Nanobody design against a GreA/GreB C-terminal domain

The target is a protein containing a transcription elongation factor GreA/GreB C-terminal domain, from an unclassified member of the Chloroflexota. The sequence used here may be a single domain of it.

Target sequence: MRINTARAELGSRVILRDLSSNEELQCTLVSPNEVDPVKGKISVVSPIGKALLDRSSGEVVEVVVPVGTMRYRIEAIEH

The binder is a nanobody (VHH) of 112 residues.

Starting sequence: EVQLVESGGGLVQAGGSLRLSCVASGITISNSRLAWYRQPPGNERDWVATINGGSTNYADSVKGRFTVSRDNAKNTLYLQMNSLEPEDTATYYCWDKDAFIWGQGTLVTVSS

Predicted starting complex, target first:
């Protein structure tokens, strides 16, 4: 059984759904010195990283970006 | 460092045309899902167009007037805007959806 009840943390791969477009996205939470946007490695101290940290599957997070507020639902957390 | 920089905005008369550019640095955008959004003054943001590989999609309000394209050699996303109307006035943003990177915007003002 792969139902993940864990919280997003450093090293987590997080599957997201963009609630405005219904598109699936993914990222891996890393420390700032390990950032690699091409591979989806996003800093835990970035706006999206901070919003995801310590959250669980099913939660909706809001991220403020230049174009406004983005809303994502956490679909899965993998370790 | 990775960034997206929009340019090409300005003041244009209704019925005119304008081409926006979004130059990527520090990241290759050839395989990314890319989009244009706009923020009209005092209103909610609007999705404008998306390009994913060879597929393009447009908001109904811009279909037939706007064209999104990508020049992989220049690592640049374009938005060609024709038959502009005052309601197209907004700050336009490019967005690399897979990398979670947004540009800072370029202002387009369409006067009557």
């Amino acid at each position: 059984m792969r139902i993940n009840t864990a919280r997003a943390e450093l090293g987590s791969r997080v599957i997201l759904r963009d609630l405005s477009s219904n598109e699936e996205l993914q990222c891996t939470l890393v420390s700032p010195n390990e950032v690699d946007p091409v591979k989806g490695k996003i800093s835990v101290v970035s706006p999206i990283g901070k919003a995801l940290l310590d959250r669980s599957s099913g939660e909706v997070v809001e991220v403020v970006v230049p174009v406004g507020t983005m809303r994502y639902r956490i679909e899965a957390i993998e370790h | 460092e990775v960034q997206l920089v929009e340019s090409g905005g300005g003041l244009v008369q209704a019925g005119g045309s304008l081409r926006l550019s979004c130059v990527a640095s520090g990241i290759t955008i050839s395989n990314s899902r890319l989009a244009w959004y706009r923020q009209p003054p005092g209103n909610e943001r609007d999705w404008v167009a998306t390009i994913n590989g060879g597929s393009t999609n447009y908001a109904d309000s811009v279909k037939g007037r706007f064209t999104v394209s990508r020049d992989n050699a220049k690592n640049t996303l374009y938005l060609q805007m024709n038959s502009l109307e005052p309601e197209d006035t907004a700050t336009y943003y490019c967005w690399d959806k897979d990398a979670f990177i947004w540009g800072q915007g370029t202002l387009v003002t369409v006067s009557s």

All structures and binding effects described here are inferred by computation, and none has been observed in an experiment. Residues are numbered sequentially along each chain, without an antibody numbering scheme.

The site lies mostly on the target's strands and neighbouring loops. It includes a hydrophobic patch around L16, L25, I42, Y72 and the helix residue I48, an acidic stretch at E23 and E24, a loop bearing P37 and V38, and a largely nonpolar segment from V65 to M70.

In the starting model, the binder's CDR3 places F100 on the hydrophobic patch, W95 on target M70 and K97 in a salt bridge with target E23. Binder R33, in CDR1, hydrogen bonds to the backbone of target E24. Binder I27, A99 and I101 meet the target's P37 loop, while the framework residues Y37, R45, Y93 and W102 cover the target's V65 to M70 segment. Each candidate is built on the best design so far, called the parent, and compared with it.

Candidate 1. R33Q/K97F comes out behind in the prediction. In the parent, these two positively charged binder residues engage the backbone of target E24 and the side chain of target E23. Glutamine is shorter than arginine and neutral, and phenylalanine cannot form a salt bridge. The candidate has no reliable docked arrangement, so its contacts cannot be read. Removing positive charge beside an acidic stretch is a plausible cause, but the two changes cannot be separated.

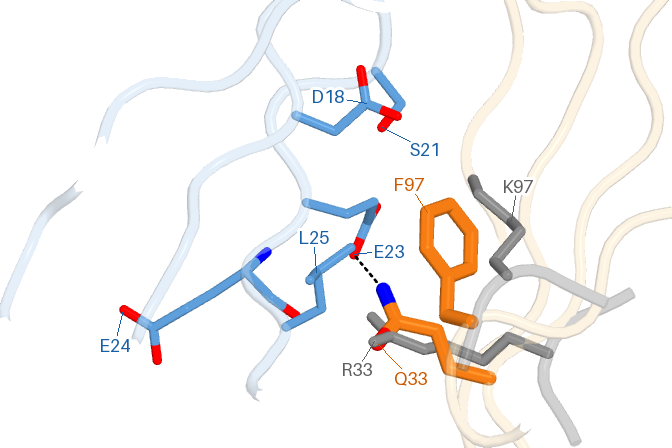
R33Q/K97F near target E23, E24 and L25, with old side chains in gray, new ones in orange and target residues in blue. In every panel, a dashed line is a polar contact in that particular model; the text counts only contacts that most of the models share.

Candidate 2. With R33K/K97R, the modelled interaction gets weaker. Both charges are kept, yet the binder again fails to settle convincingly on the target. Lysine and arginine differ in reach and hydrogen-bonding geometry, so charge alone appears insufficient at one or both of these positions. The starting design remains the parent.

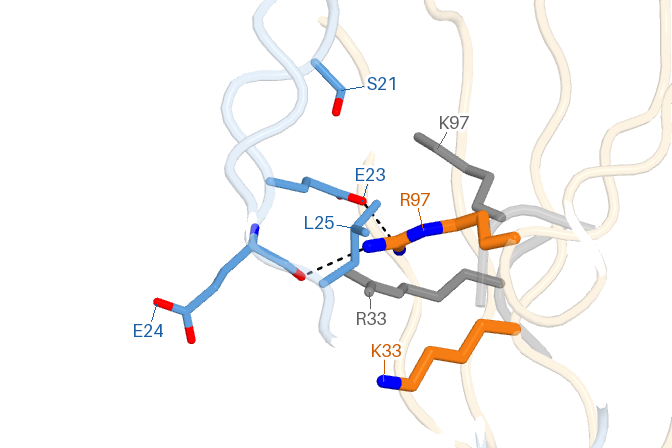
R33K/K97R with target S21, E23, E24 and L25.

Candidate 3. W95M/F100M is expected to hurt. Two CDR3 aromatics, one resting on target M70 and the other on the hydrophobic patch, become flexible methionines, and the placement of the binder becomes uncertain. Methionine is still nonpolar, which suggests that the broad, rigid face of a ring matters at one position or both.

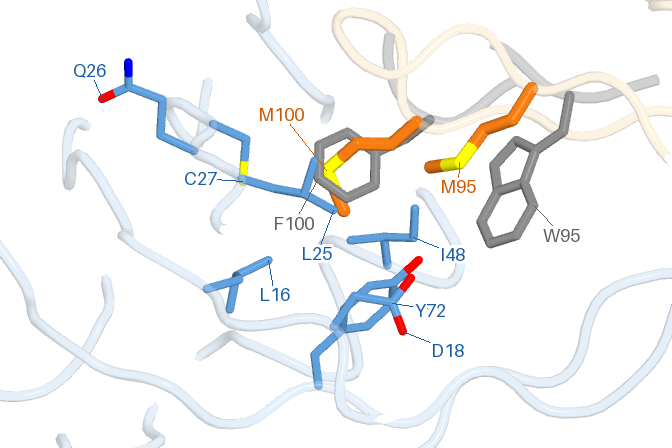
W95M/F100M with target residues including L16, L25, I48 and Y72.

Candidate 4. I27F comes out far ahead in the prediction. In CDR1, the isoleucine lies against target P37 and V38, whereas the phenylalanine packs against P37 alone. Aromatic rings often sit well on proline, which may contribute, but the contacts do not account for a gain this large. I27F is carried forward in the new parent.

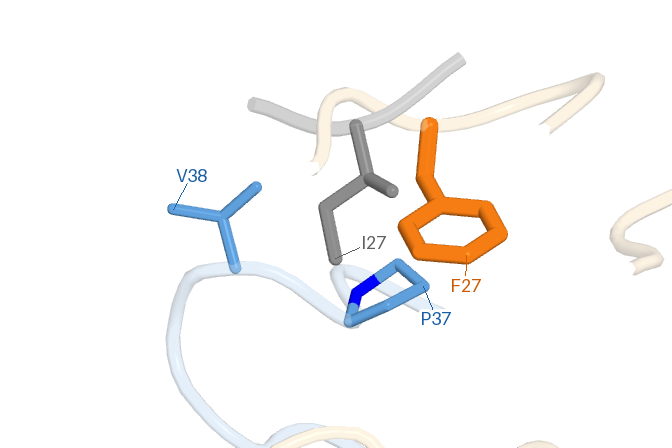
I27F beside target P37 and V38.

Candidate 5. T28D/N31D makes the modelled interaction much weaker. Binder T28 only grazes target V38 in the parent and N31 has no persistent contact, nor does either new aspartate. The neighbouring binder F27 loses its packing on target P37. The added negative charge may shift CDR1 or be unwelcome near an acidic target surface, though neither idea is tested separately.

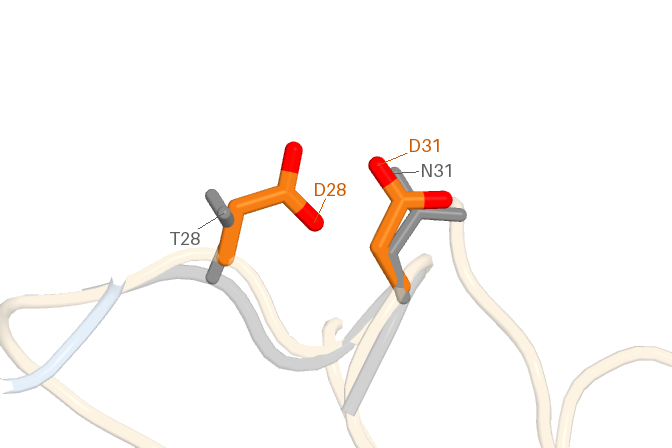
T28D/N31D with the old binder laid onto the new pose, where no target residue is near enough to be drawn.

Candidate 6. K97R/A99W is expected to hurt considerably. The parent uses K97 for the salt bridge to target E23 and the small A99 to pack on target P37. The candidate yields no trustworthy complex. Tryptophan may be too bulky for the space beside P37, but arginine at 97 also appears in candidate 2 and could share the blame.

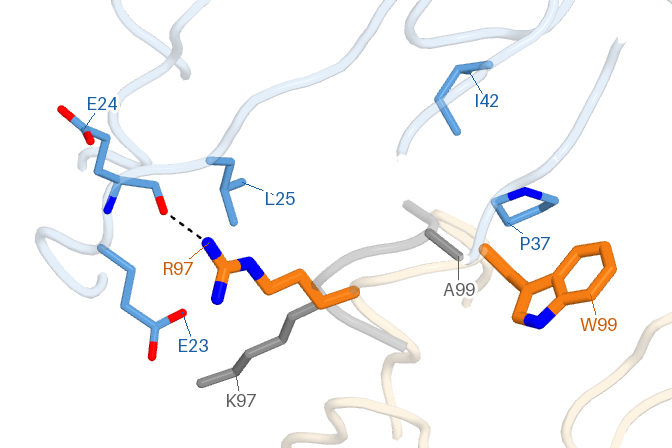
K97R/A99W with target E23, E24, L25, P37 and I42.

Candidate 7. F100W falls behind in the prediction. Like the phenylalanine, the tryptophan packs on target L16, L25, C27, I42, I48 and Y72, and it adds a hydrogen bond to the backbone of target Q26. Its surroundings shift, however. Binder W95 moves from target M70 to L25, binder K97 also meets L25, and binder W102 gains target V67, while binder F27 loses target P37. The larger ring may be hard to accommodate with these neighbours, despite the extra hydrogen bond. The parent keeps F100.

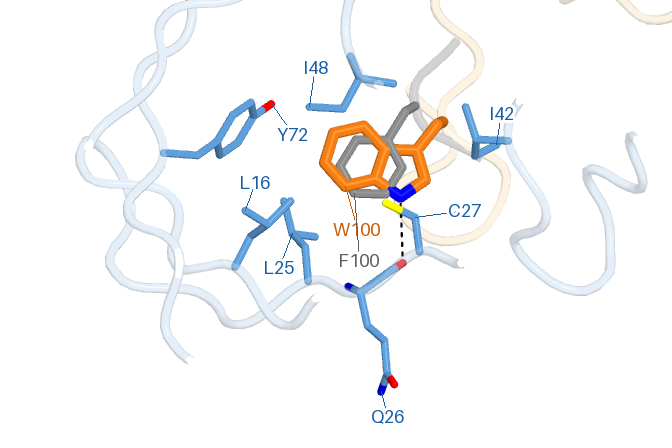
F100W among target L16, L25, Q26, C27, I42, I48 and Y72.

Candidate 8. With T50S, the modelled interaction gets much weaker. This CDR2 threonine has no lasting target contact in the parent, and serine lacks only its methyl group, yet the binding arrangement is no longer well defined. The contacts offer no explanation. The branched side chain may help support the binder's own structure, and it stays.

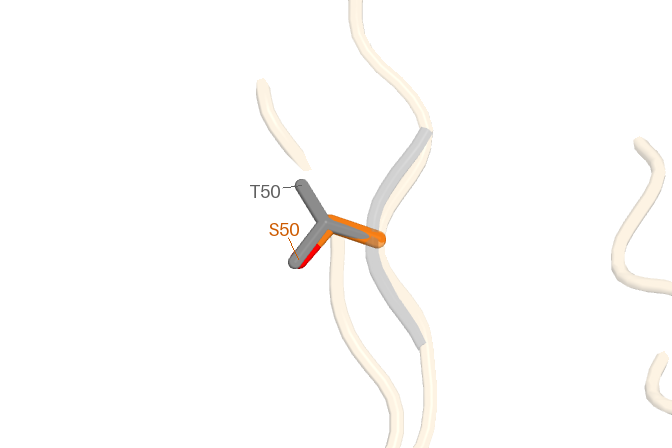
T50S with the variant laid onto the earlier design's pose and no target residue close enough to be drawn.

Candidate 9. W95F/F100W comes out ahead in the prediction. Binder F95 packs on target L25, where W95 had rested on M70. Binder W100 covers the hydrophobic patch, packs on target Q26 and hydrogen bonds to its backbone. In the framework, Y37 gains a hydrogen bond to target D18 and packing on M70, and W47 reaches target S21, although binder F27 loses target P37. This candidate differs from candidate 7 only at position 95, so W95F is what turns the W100 design from a predicted loss into a gain. The smaller ring probably leaves room for the larger one at 100. Both changes enter the parent.

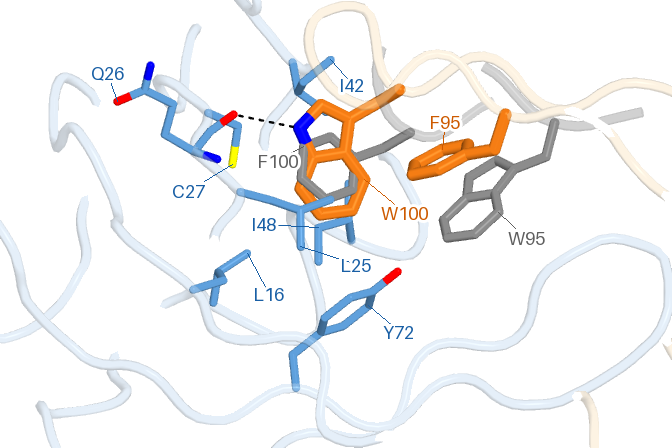
W95F/F100W with target residues including L16, L25, Q26, I48 and Y72.

Candidate 10. K97N is expected to hurt a great deal. The asparagine still packs on target L25, as the lysine does, but the salt bridge to target E23 is gone. Binder N57, in CDR2, also loses its hydrogen bond to E23. This single change suggests that the lysine's reach and charge help organize the polar contacts around that glutamate.

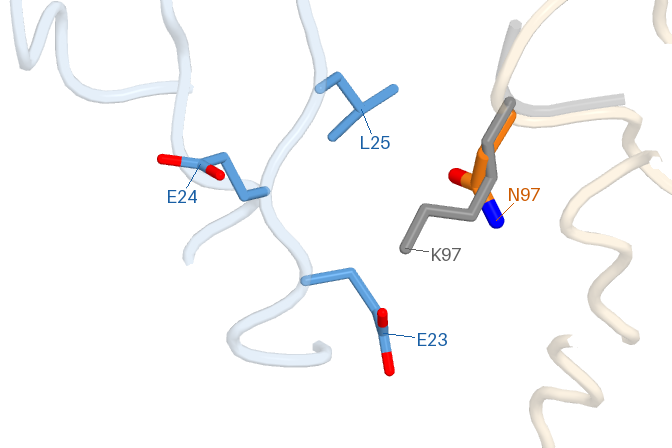
K97N with target E23, E24 and L25.

Candidate 11. F95L/D98I lands far behind in the prediction. In the parent's CDR3, F95 packs on target L25 and D98 just brushes target P37 and G40. With aliphatic side chains at both positions, no dependable pose emerges. Either the missing ring or the exchange of a charged loop residue for a greasy one could be responsible.

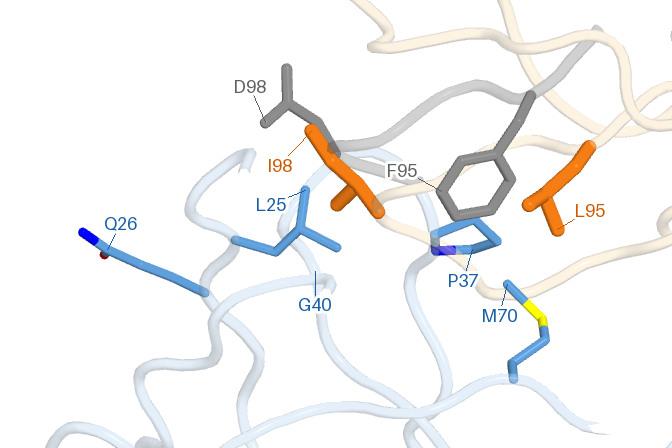
F95L/D98I with target L25, Q26, P37, G40 and M70.

Candidate 12. F95L alone leaves the modelled interaction much weaker. The leucine makes no stable contact with the target, so the packing of position 95 on target L25 disappears, along with the hydrogen bond from binder N57 to target E23. F95L is therefore enough for a large predicted loss without D98I. Beside W100, phenylalanine seems to fit best, with leucine too small and tryptophan too large.

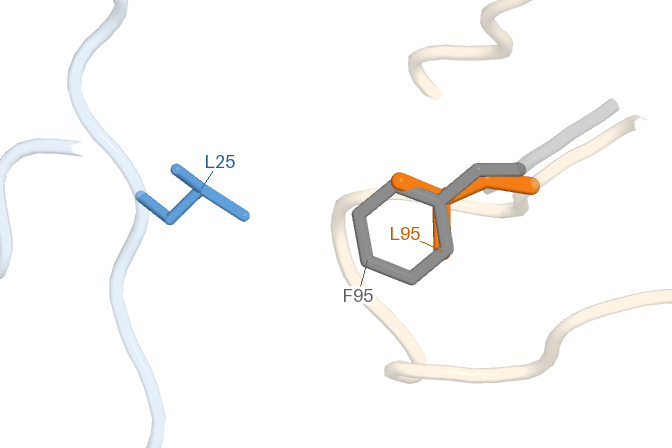
F95L near target L25.

Candidate 13. K97F/W100I is expected to hurt badly. Binder F97 packs against target E23 and L25 but cannot pair with the glutamate's charge, and binder T50 and N57 both lose hydrogen bonds to E23. Binder I100 retains target L25, C27 and I48, but gives up L16, I42, Y72 and the contacts with Q26. Binder Y37 also leaves target M70. A new hydrogen bond from binder R45 to target S20 evidently does not compensate. Both the polar and the hydrophobic contacts are thinned, so neither change can be singled out.

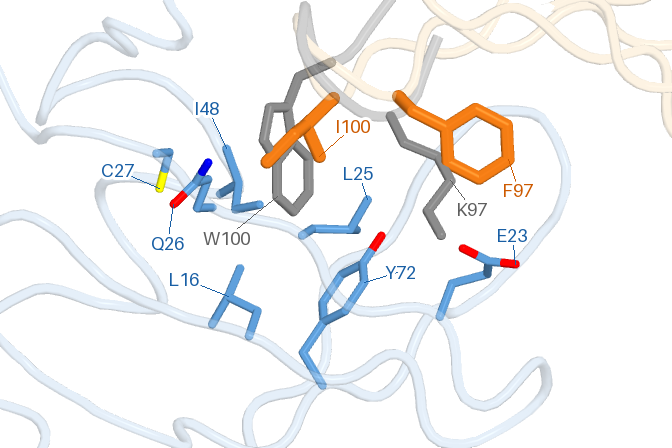
K97F/W100I with target residues including L16, E23, L25, I48 and Y72.

Candidate 14. R33L/D98Q comes out well behind in the prediction, by a large margin. Leucine cannot replace the arginine's hydrogen bond to the backbone of target E24 and makes only glancing contact there. Binder Q98 does more than the aspartate, packing on target V38 and hydrogen bonding to its backbone, while binder W100 stops packing on target Q26. Losing R33 may outweigh the new contacts, which would fit candidates 1 and 2, but position 33 is never changed alone.

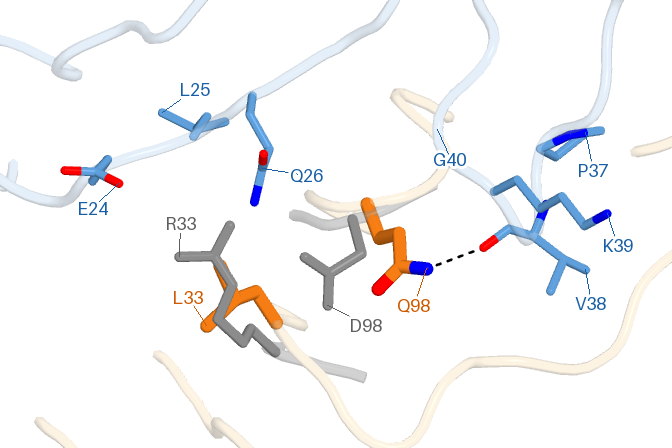
R33L/D98Q with target residues including E24, Q26, P37 and V38.

Candidate 15. With F27I/N52D, the modelled interaction gets stronger. Binder F27 is by now only skimming target V38, and the restored isoleucine packs against it. Position 52, in CDR2, has no persistent target contact as either asparagine or aspartate, and binder W100 loses its packing on target Q26. The predicted advantage of F27 in candidate 4 may have depended on the earlier CDR3, but an indirect effect of D52 could equally explain this result. Both changes are carried forward.

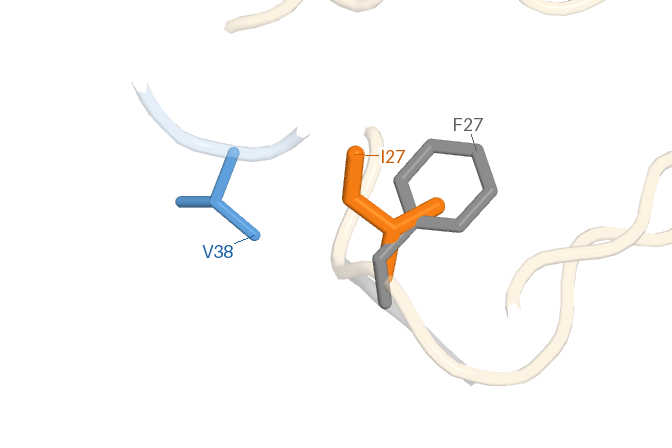
F27I beside target V38.

Candidate 16. A99V is expected to hurt substantially. The valine keeps the alanine's contact with target P37 and adds V38, but binder I27 loses its own packing on V38. The larger side chain appears to compete with CDR1 for the same small surface. Limited room at 99 would also fit the result with tryptophan in candidate 6.

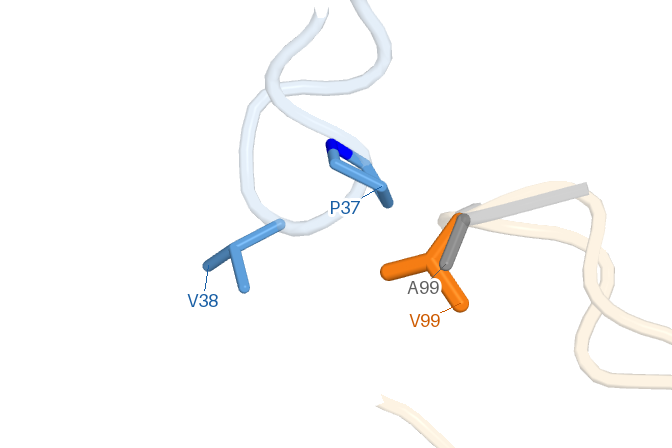
A99V with target P37 and V38.

The best design overall is candidate 15, which differs from the start by N52D/W95F/F100W. It comes out far ahead of the starting design in the prediction, and its interface is modelled with confidence.

Final sequence: EVQLVESGGGLVQAGGSLRLSCVASGITISNSRLAWYRQPPGNERDWVATIDGGSTNYADSVKGRFTVSRDNAKNTLYLQMNSLEPEDTATYYCFDKDAWIWGQGTLVTVSS

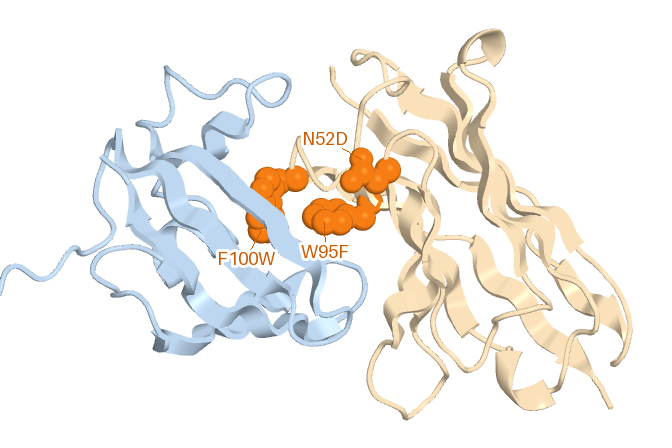
The whole final complex, with the target in pale blue, the binder in pale orange and the side chains that differ from the start as orange spheres.

For this target, the predictions favor an aromatic pair in CDR3. Binder W100 covers target L16, L25, C27, I42, I48 and Y72 and hydrogen bonds to the Q26 backbone, while the smaller F95 rests on L25. They also favor positive residues along the acidic stretch: binder K97 pairs with target E23, supported by hydrogen bonds from binder T50 and N57, and binder R33 reaches the backbone of target E24.

At the target's P37 and V38, the preferred arrangement is a small alanine at binder position 99 and a hydrophobic residue at 27, whose best shape may depend on the rest of the design. The framework supplies much of the remaining interface. Binder Y37, R45, Y93 and W102 lie along the target's V65 to M70 segment, Y37 also bonds to target D18, and W47 rests on target S20 and S21, although none of these framework residues is varied here.

The predictions argue against tryptophan at both 95 and 100, leucine at 95, loss of the lysine at 97, extra bulk at 99 and serine at 50. Replacing R33, putting a nonaromatic residue at 100 and adding aspartates at 28 and 31 also look unfavorable, though that evidence comes only from combined changes.